Mutating a nanobody against human CEACAM5

The target was the Ig-like V-type domain of the human cell adhesion molecule CEACAM5.

Target sequence: KLTIESTPFNVAEGKEVLLLVHNLPQHLFGYSWYKGERVDGNRQIIGYVIGTQQATPGPAYSGREIIYPNASLLIQNIIQNDTGFYTLHVIKSDLVNEEATGQFRVYPEL

Starting nanobody, numbered sequentially like the target: QLQLVESGGGLVQAGGSMRLSCAASGSLSDSPSGWHRQAPGKQRELVAAIFLGYPLYDDSVKGRFTISRDNTKNTVYLQMNSLKVEDTAVYYCARRLSFFSSGKPYWGQGTQVTVSS

The two are predicted to dock like this:
Amino acid sequence: KLTIESTPFNVAEGKEVLLLVHNLPQHLFGYSWYKGERVDGNRQIIGYVIGTQQATPGPAYSGREIIYPNASLLIQNIIQNDTGFYTLHVIKSDLVNEEATGQFRVYPEL
Amino acid sequence: QLQLVESGGGLVQAGGSMRLSCAASGSLSDSPSGWHRQAPGKQRELVAAIFLGYPLYDDSVKGRFTISRDNTKNTVYLQMNSLKVEDTAVYYCARRLSFFSSGKPYWGQGTQVTVSS
């Protein structure tokens, strides 16, 4: 079953978090990350098309995100506003897509 | 609104060939498209899918079926060669509105393919 693990869950401000993807389905056309608990194009962070190996930033892209071939998302230089939920949408070749949601919390550090 | 119209089905003898077409109303480009089939008493199953020229096939049809897309006609084709009685089914076209769209794909109404021995 597709799942998201945040590493770490409690993230110090200024540090980084990896949203690690488990059980990514085979036979994909691509995947996309969204801020929030659902697929919402106005909150798309970044999409990846496997066939072209091209990442495409969305409206919520901040320049601090790196997407990996296994769909995992690294967010660097974490700010307080990054706290919350993140949803992965996987575009499968049978056109029956999957999604999963992860989360982390940011705490201040000076 | 997206509407999908399948055509090209019918009766064919085993070993024969048939070409299915799926025309879309409205302008669509660069979205995942595919063909599924449903035999009597069975669940709908993937036959073939294509995106940006990258086809994927179910193992049961590899080497016999070819999926292709004509963007100028907004149409997806399924060329079926060396047909077997086991290929008898209702064939459904499926397409997504865009690559990252959420929700379910759009489905056609289906076209019957019957392969006689």

All structures and outcomes here were computed predictions, and none was measured.

The first trial, Y54T+F99Y in the nanobody, weakened the modelled interaction. Y54 in CDR2 had rested on target G51 and hydrogen bonded to its backbone, while F99 in CDR3 had lain against target F29, G30, V49 and I91. Threonine shortened one side chain, and tyrosine added a hydroxyl near a largely nonpolar patch. The mutant could not be placed reliably, and either change may have been responsible. The starting sequence remained the working design.

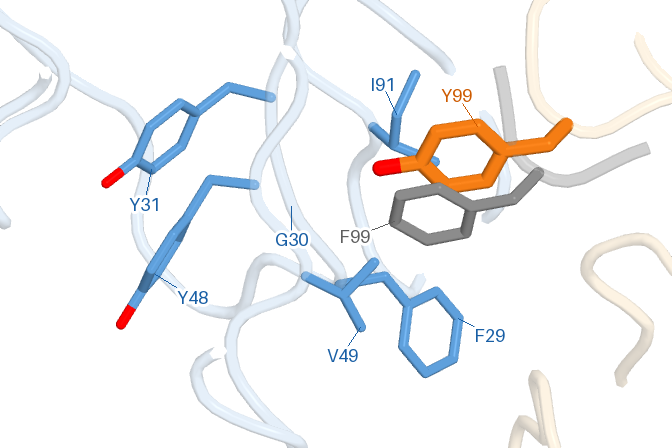
F99Y beside target F29, G30, V49 and I91, with the old side chain in gray, the new one in orange and target residues in blue. The close-ups each come from a single predicted structure, whose polar contacts are dashed; some don't hold up in repeat predictions, and the text doesn't count them.

R96K, in CDR3, left predicted binding about the same. The arginine had touched target L95 and hydrogen bonded to its backbone. Lysine kept a long, positively charged side chain, which may have been enough, but its pose was too uncertain to tell. The arginine stayed.

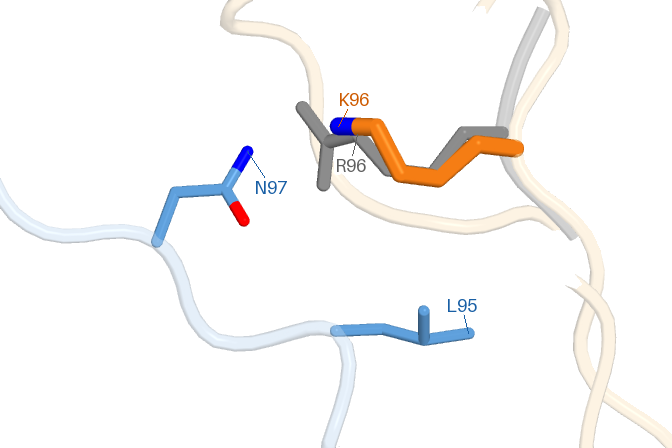
R96K with target L95 and N97.

R96P+F99M was expected to give a weaker binder and was dropped. Proline could not supply the arginine's hydrogen bond to target L95 and would have constrained the CDR3 backbone. Methionine replaced the ring beside target F29 and I91 with a flexible chain. No dependable structure emerged, and the two effects could not be separated.

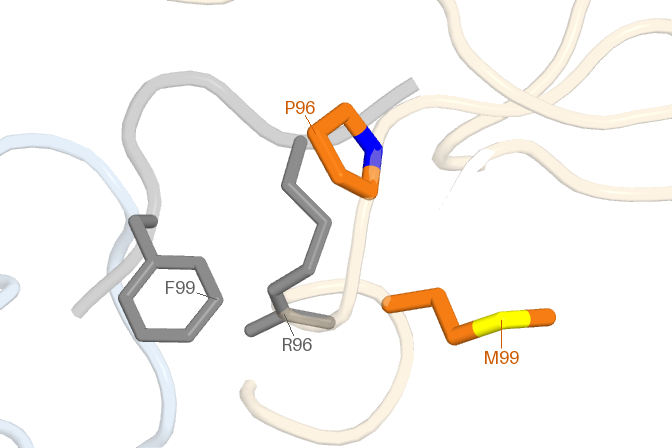
R96P+F99M, with the old binder laid onto the new pose and no target residue near enough to draw.

With F99L, the modelled interaction held roughly steady. Leucine still reached target F29, V49 and I91, though no longer G30, suggesting that this patch did not require an aromatic ring. Elsewhere, binder R96 and the backbone of binder G103 gained hydrogen bonds to target N97, and binder F100 met target Y31, while binder H36 lost its bond to the target D94 backbone. The working design was unchanged.

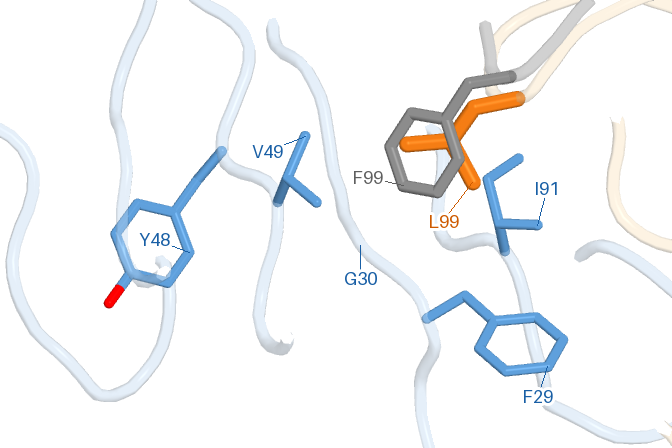
F99L among target F29, G30, V49 and I91.

S33L+A94M made the modelled interaction weaker and was not kept. Binder S33 in CDR1 and A94 at the base of CDR3 had each only grazed target L95. Enlarging both might have crowded the bases of these loops, but the mutant's placement was too doubtful to confirm that.

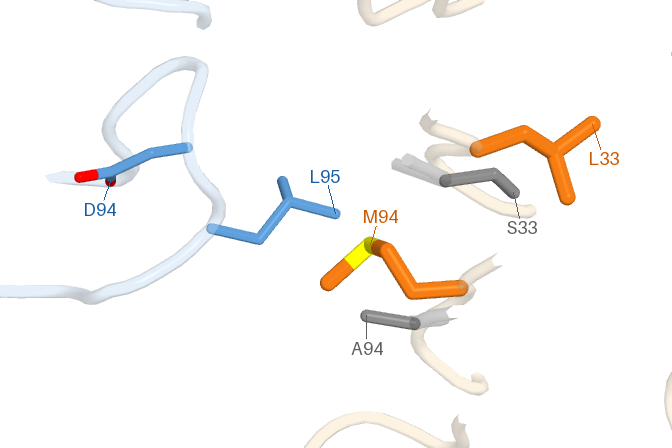
S33L+A94M near target D94 and L95.

F99L+S102P produced no real change in predicted binding and was set aside. Binder F99 had covered the patch around target F29 and I91, and S102, further along CDR3, had touched target V39. Both replacements were nonpolar, like those partners, but the new contacts could not be established.

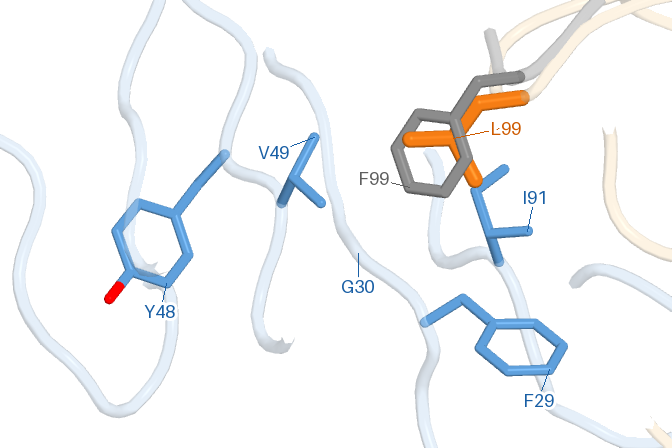
The F99L part of F99L+S102P, with target F29, V49 and I91.

S102P alone was expected to be a slightly stronger binder and became the working design. Proline kept the contact with target V39, while binder L56 lost touch with target F29. The proline ring may have suited the valine better than a hydroxyl did, or stiffened the loop. The gain was small, though, and had not appeared alongside F99L.

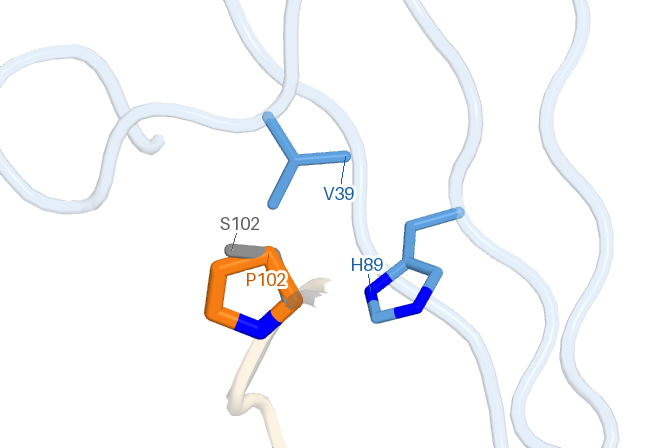
S102P beside target V39 and H89.

L52E, in CDR2, made little difference to the modelled interaction and was not adopted. Leucine had skimmed target V49 and T52, and glutamate skimmed only T52, so the charge could probably stay in water at the rim. Binder L46 and A49 picked up target S93, and binder Y54 gained a hydrogen bond to the target G51 backbone, while binder P32 lost target L95.

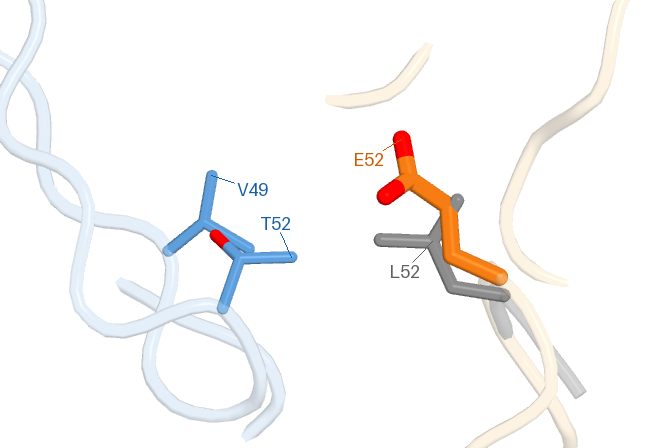
L52E next to target V49 and T52.

The modelled interaction became far weaker with P32W, which was discarded. This CDR1 proline had sat against target F29 and L95. Tryptophan would suit such hydrophobic partners chemically, so its bulk was the likelier problem, although there was no trustworthy pose in which to look for a clash.

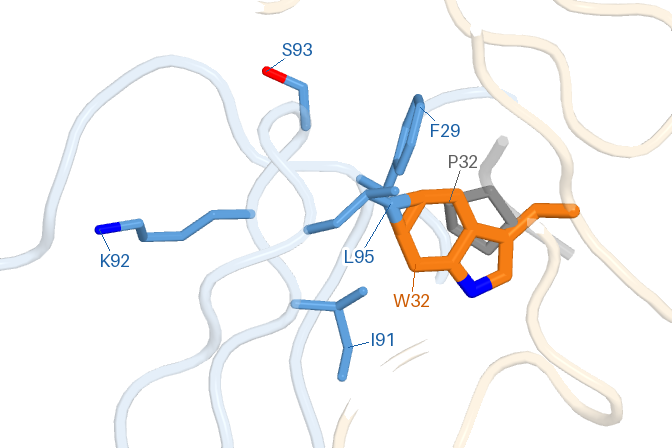
P32W with target F29, I91, S93 and L95.

F51D+R96V was also expected to be a far weaker binder and was dropped. In the working design, F51 in CDR2 lay against target F29 and V49, where aspartate would have put a charge beside nonpolar side chains. Valine removed the group with which binder R96 had hydrogen bonded to the target L95 backbone. Either could have been costly, and the mutant's binding geometry remained unresolved.

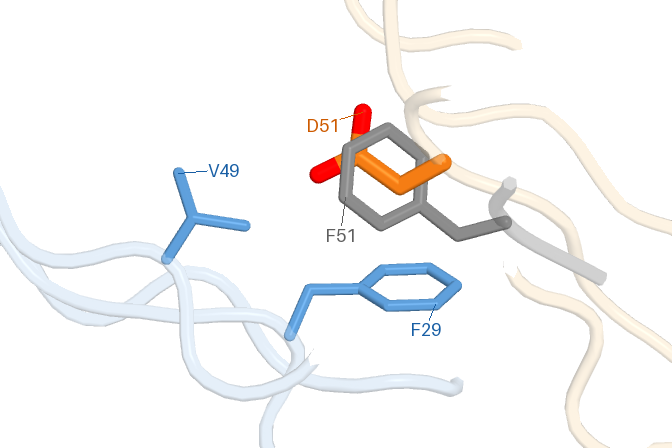
The F51D part of F51D+R96V, with target F29 and V49.

F99Y on its own weakened the modelled interaction, so phenylalanine stayed. Its ring had contacted target F29, G30, V49 and I91, and the only addition was a hydroxyl. The new pose was uncertain, but since leucine had been tolerated, the patch probably disfavored the extra polarity or length. This mutation may also have contributed to the loss with Y54T+F99Y.

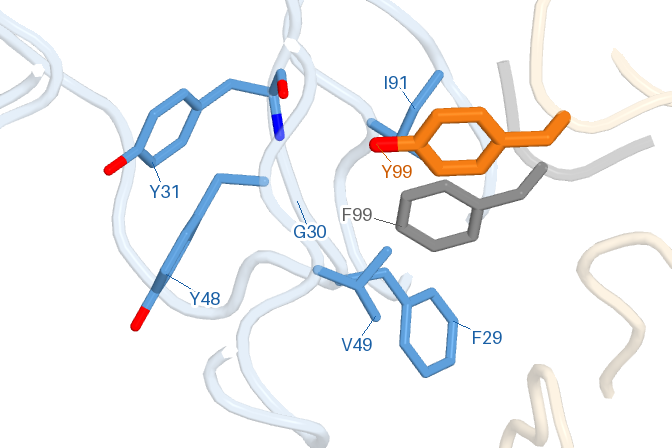
F99Y among target F29, Y31, Y48, V49 and I91.

Predicted binding stayed about level with P32I, which was not carried forward. Isoleucine touched target F29 and L95, as proline had. Binder L46 and A49 gained target S93 and binder Y54 bonded to the target G51 backbone, while binder H36 lost its hydrogen bond to target D94. Tolerance of a medium-sized hydrophobic residue supported the idea that tryptophan had been too large.

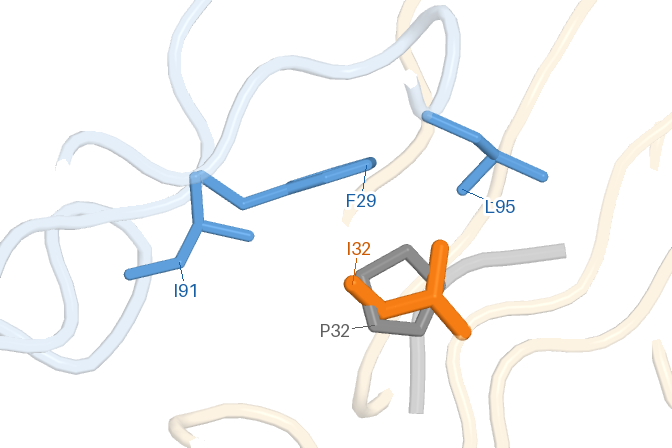
P32I beside target F29, I91 and L95.

L56Y+F99L made the modelled interaction far stronger, and both mutations joined S102P in the working design. In CDR2, L56 had been touching target H27, and the larger tyrosine spanned both H27 and S93. Binder L99 kept target F29 and I91 but gave up G30 and V49. Around it, binder R96 gained target I91 and N97, and binder F100 took over target G30, while binder P32 lost target L95 and binder F51 lost target V49. F99L had been neutral earlier, which pointed toward the tyrosine or to cooperation between the changes, but L56Y was not tested alone.

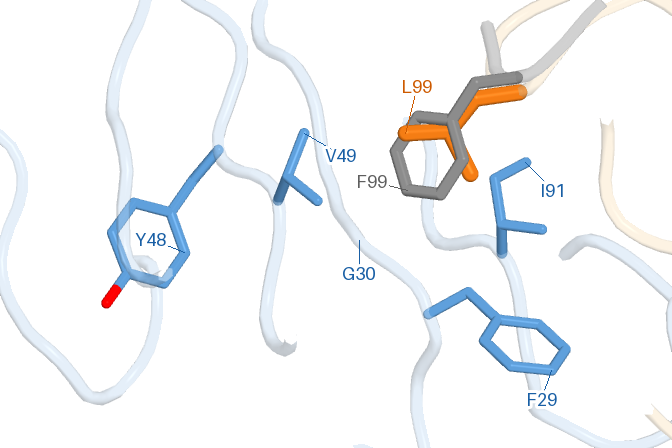
The F99L part of L56Y+F99L, with target F29, G30, V49 and I91.

L52T was expected to be a weaker binder, and leucine was retained. Threonine settled against target T52, whereas leucine had only brushed V49 and T52. Binder F51 regained target V49, and binder Y56 reached target F29 and hydrogen bonded to the target L28 backbone, but binder P102 lost target V39. These contacts did not clearly explain the decline, and neither did polarity, since glutamate had been tolerated here.

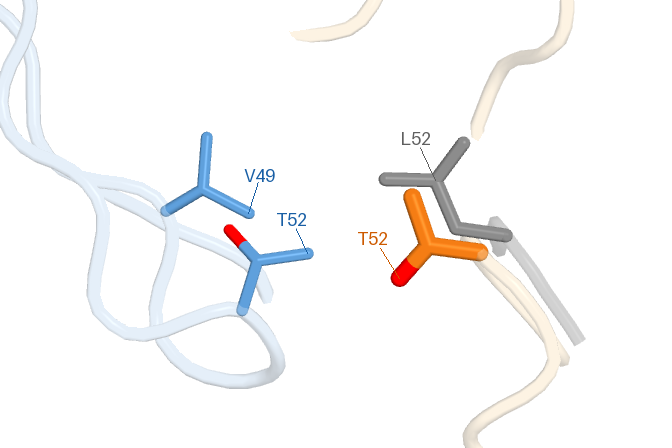
L52T next to target V49 and T52.

With F51L+P105I, the modelled interaction got far weaker, and neither mutation was kept. Binder L51 still touched target F29, and I105 in CDR3 added target V96 to the proline's contact with L95. Binder P32 also gained target L95, and binder L52 gained target V49 and T52. However, binder R96 lost target I91, and binder L99 lost both target F29 and I91. The added contacts apparently could not make up for a looser CDR3 on that hydrophobic patch, though which mutation caused this was unclear.

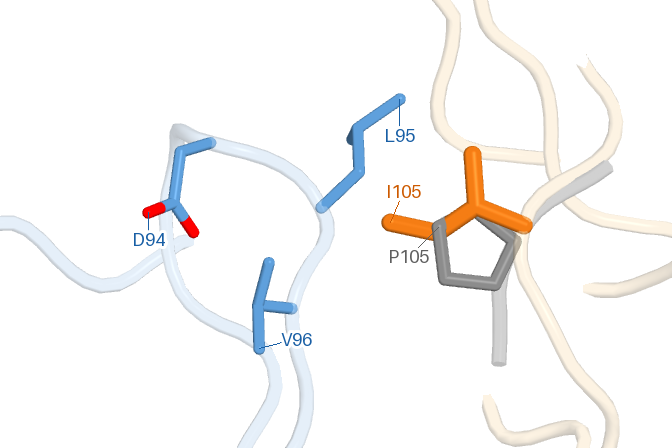
The P105I part of F51L+P105I, with target D94, L95 and V96.

Y56T+R96L likewise gave a far weaker predicted binder and was rejected. Threonine kept target S93 but no longer reached H27. Leucine touched target L95, without the arginine's hydrogen bond to that backbone or its contacts with I91 and N97. Binder H36, L99 and F100 also lost packing against target D94, F29 and G30, respectively. Shorter side chains in both loops seemed to have loosened the wider interface, with each mutation's share unknown.

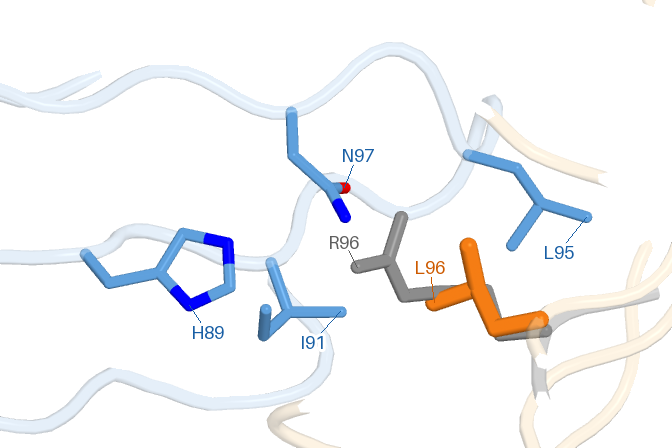
The R96L part of Y56T+R96L, with target H89, I91, L95 and N97.

L28I+S33L, both in CDR1, strengthened the modelled interaction and entered the working design. Binder position 28 had no consistent contact with the target before or after, and L33 only grazed target L95, as serine had. Binder P32 lost target F29. The contacts did not explain the gain, although altered packing within the nanobody was a possibility. S33L had also been in the weaker S33L+A94M design, so it could not be called helpful in itself.

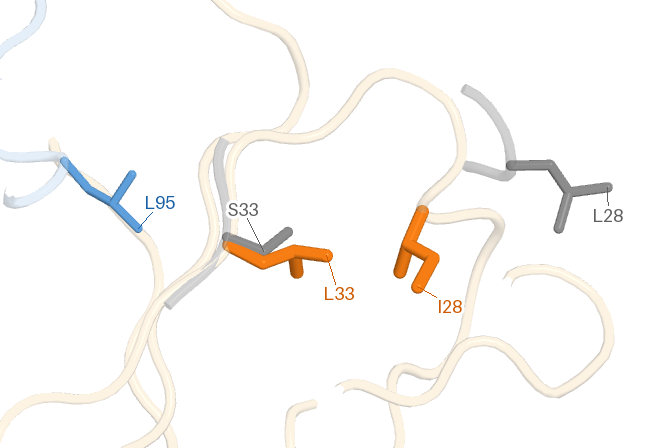
L28I+S33L with target L95.

That made the best design overall L28I+S33L+L56Y+F99L+S102P, which had a confidently modelled interface and was expected to be a far stronger binder than the start.

Final sequence: QLQLVESGGGLVQAGGSMRLSCAASGSISDSPLGWHRQAPGKQRELVAAIFLGYPYYDDSVKGRFTISRDNTKNTVYLQMNSLKVEDTAVYYCARRLSLFSPGKPYWGQGTQVTVSS

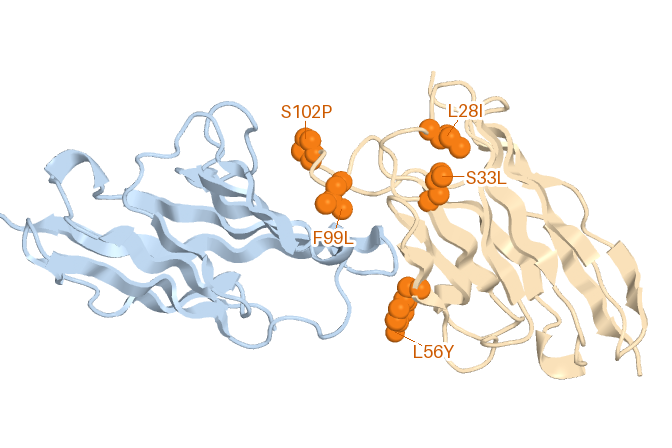
The whole final complex, with the target in pale blue, the binder in pale orange and the side chains that differ from the start as orange spheres.

The predictions favored a binder that covered the target's F29, V49 and I91 patch with nonpolar side chains. In the best design, binder A49, F51, L99 and F100 did this, with F100 extending to target G30, Y31, S32 and G47. Position 99 accepted leucine or phenylalanine. Tyrosine at binder position 56, spanning target H27 and S93, came with the largest predicted gain when paired with F99L. Proline at binder position 102, against target V39, helped slightly, and binder I28 and L33 helped as a pair.

Hydrogen bonds, mostly to the target backbone, surrounded that patch: binder H36 to target D94, binder Y54 to target G51, binder R96 to target L95 and N97, and the binder G103 backbone to target N97. Binder L46 and P105 added packing against target D94 and L95, respectively. Position 96 appeared to want a long, positively charged hydrogen bond donor, since lysine was tolerated while proline, valine and leucine each appeared in weaker predicted binders, always with a second mutation.

The predictions argued against tryptophan at binder position 32, tyrosine at 99 and threonine at 52, and, on the evidence of paired mutations only, against replacing F51. They also favored keeping CDR3 seated on target F29 and I91 over adding contacts at the edge.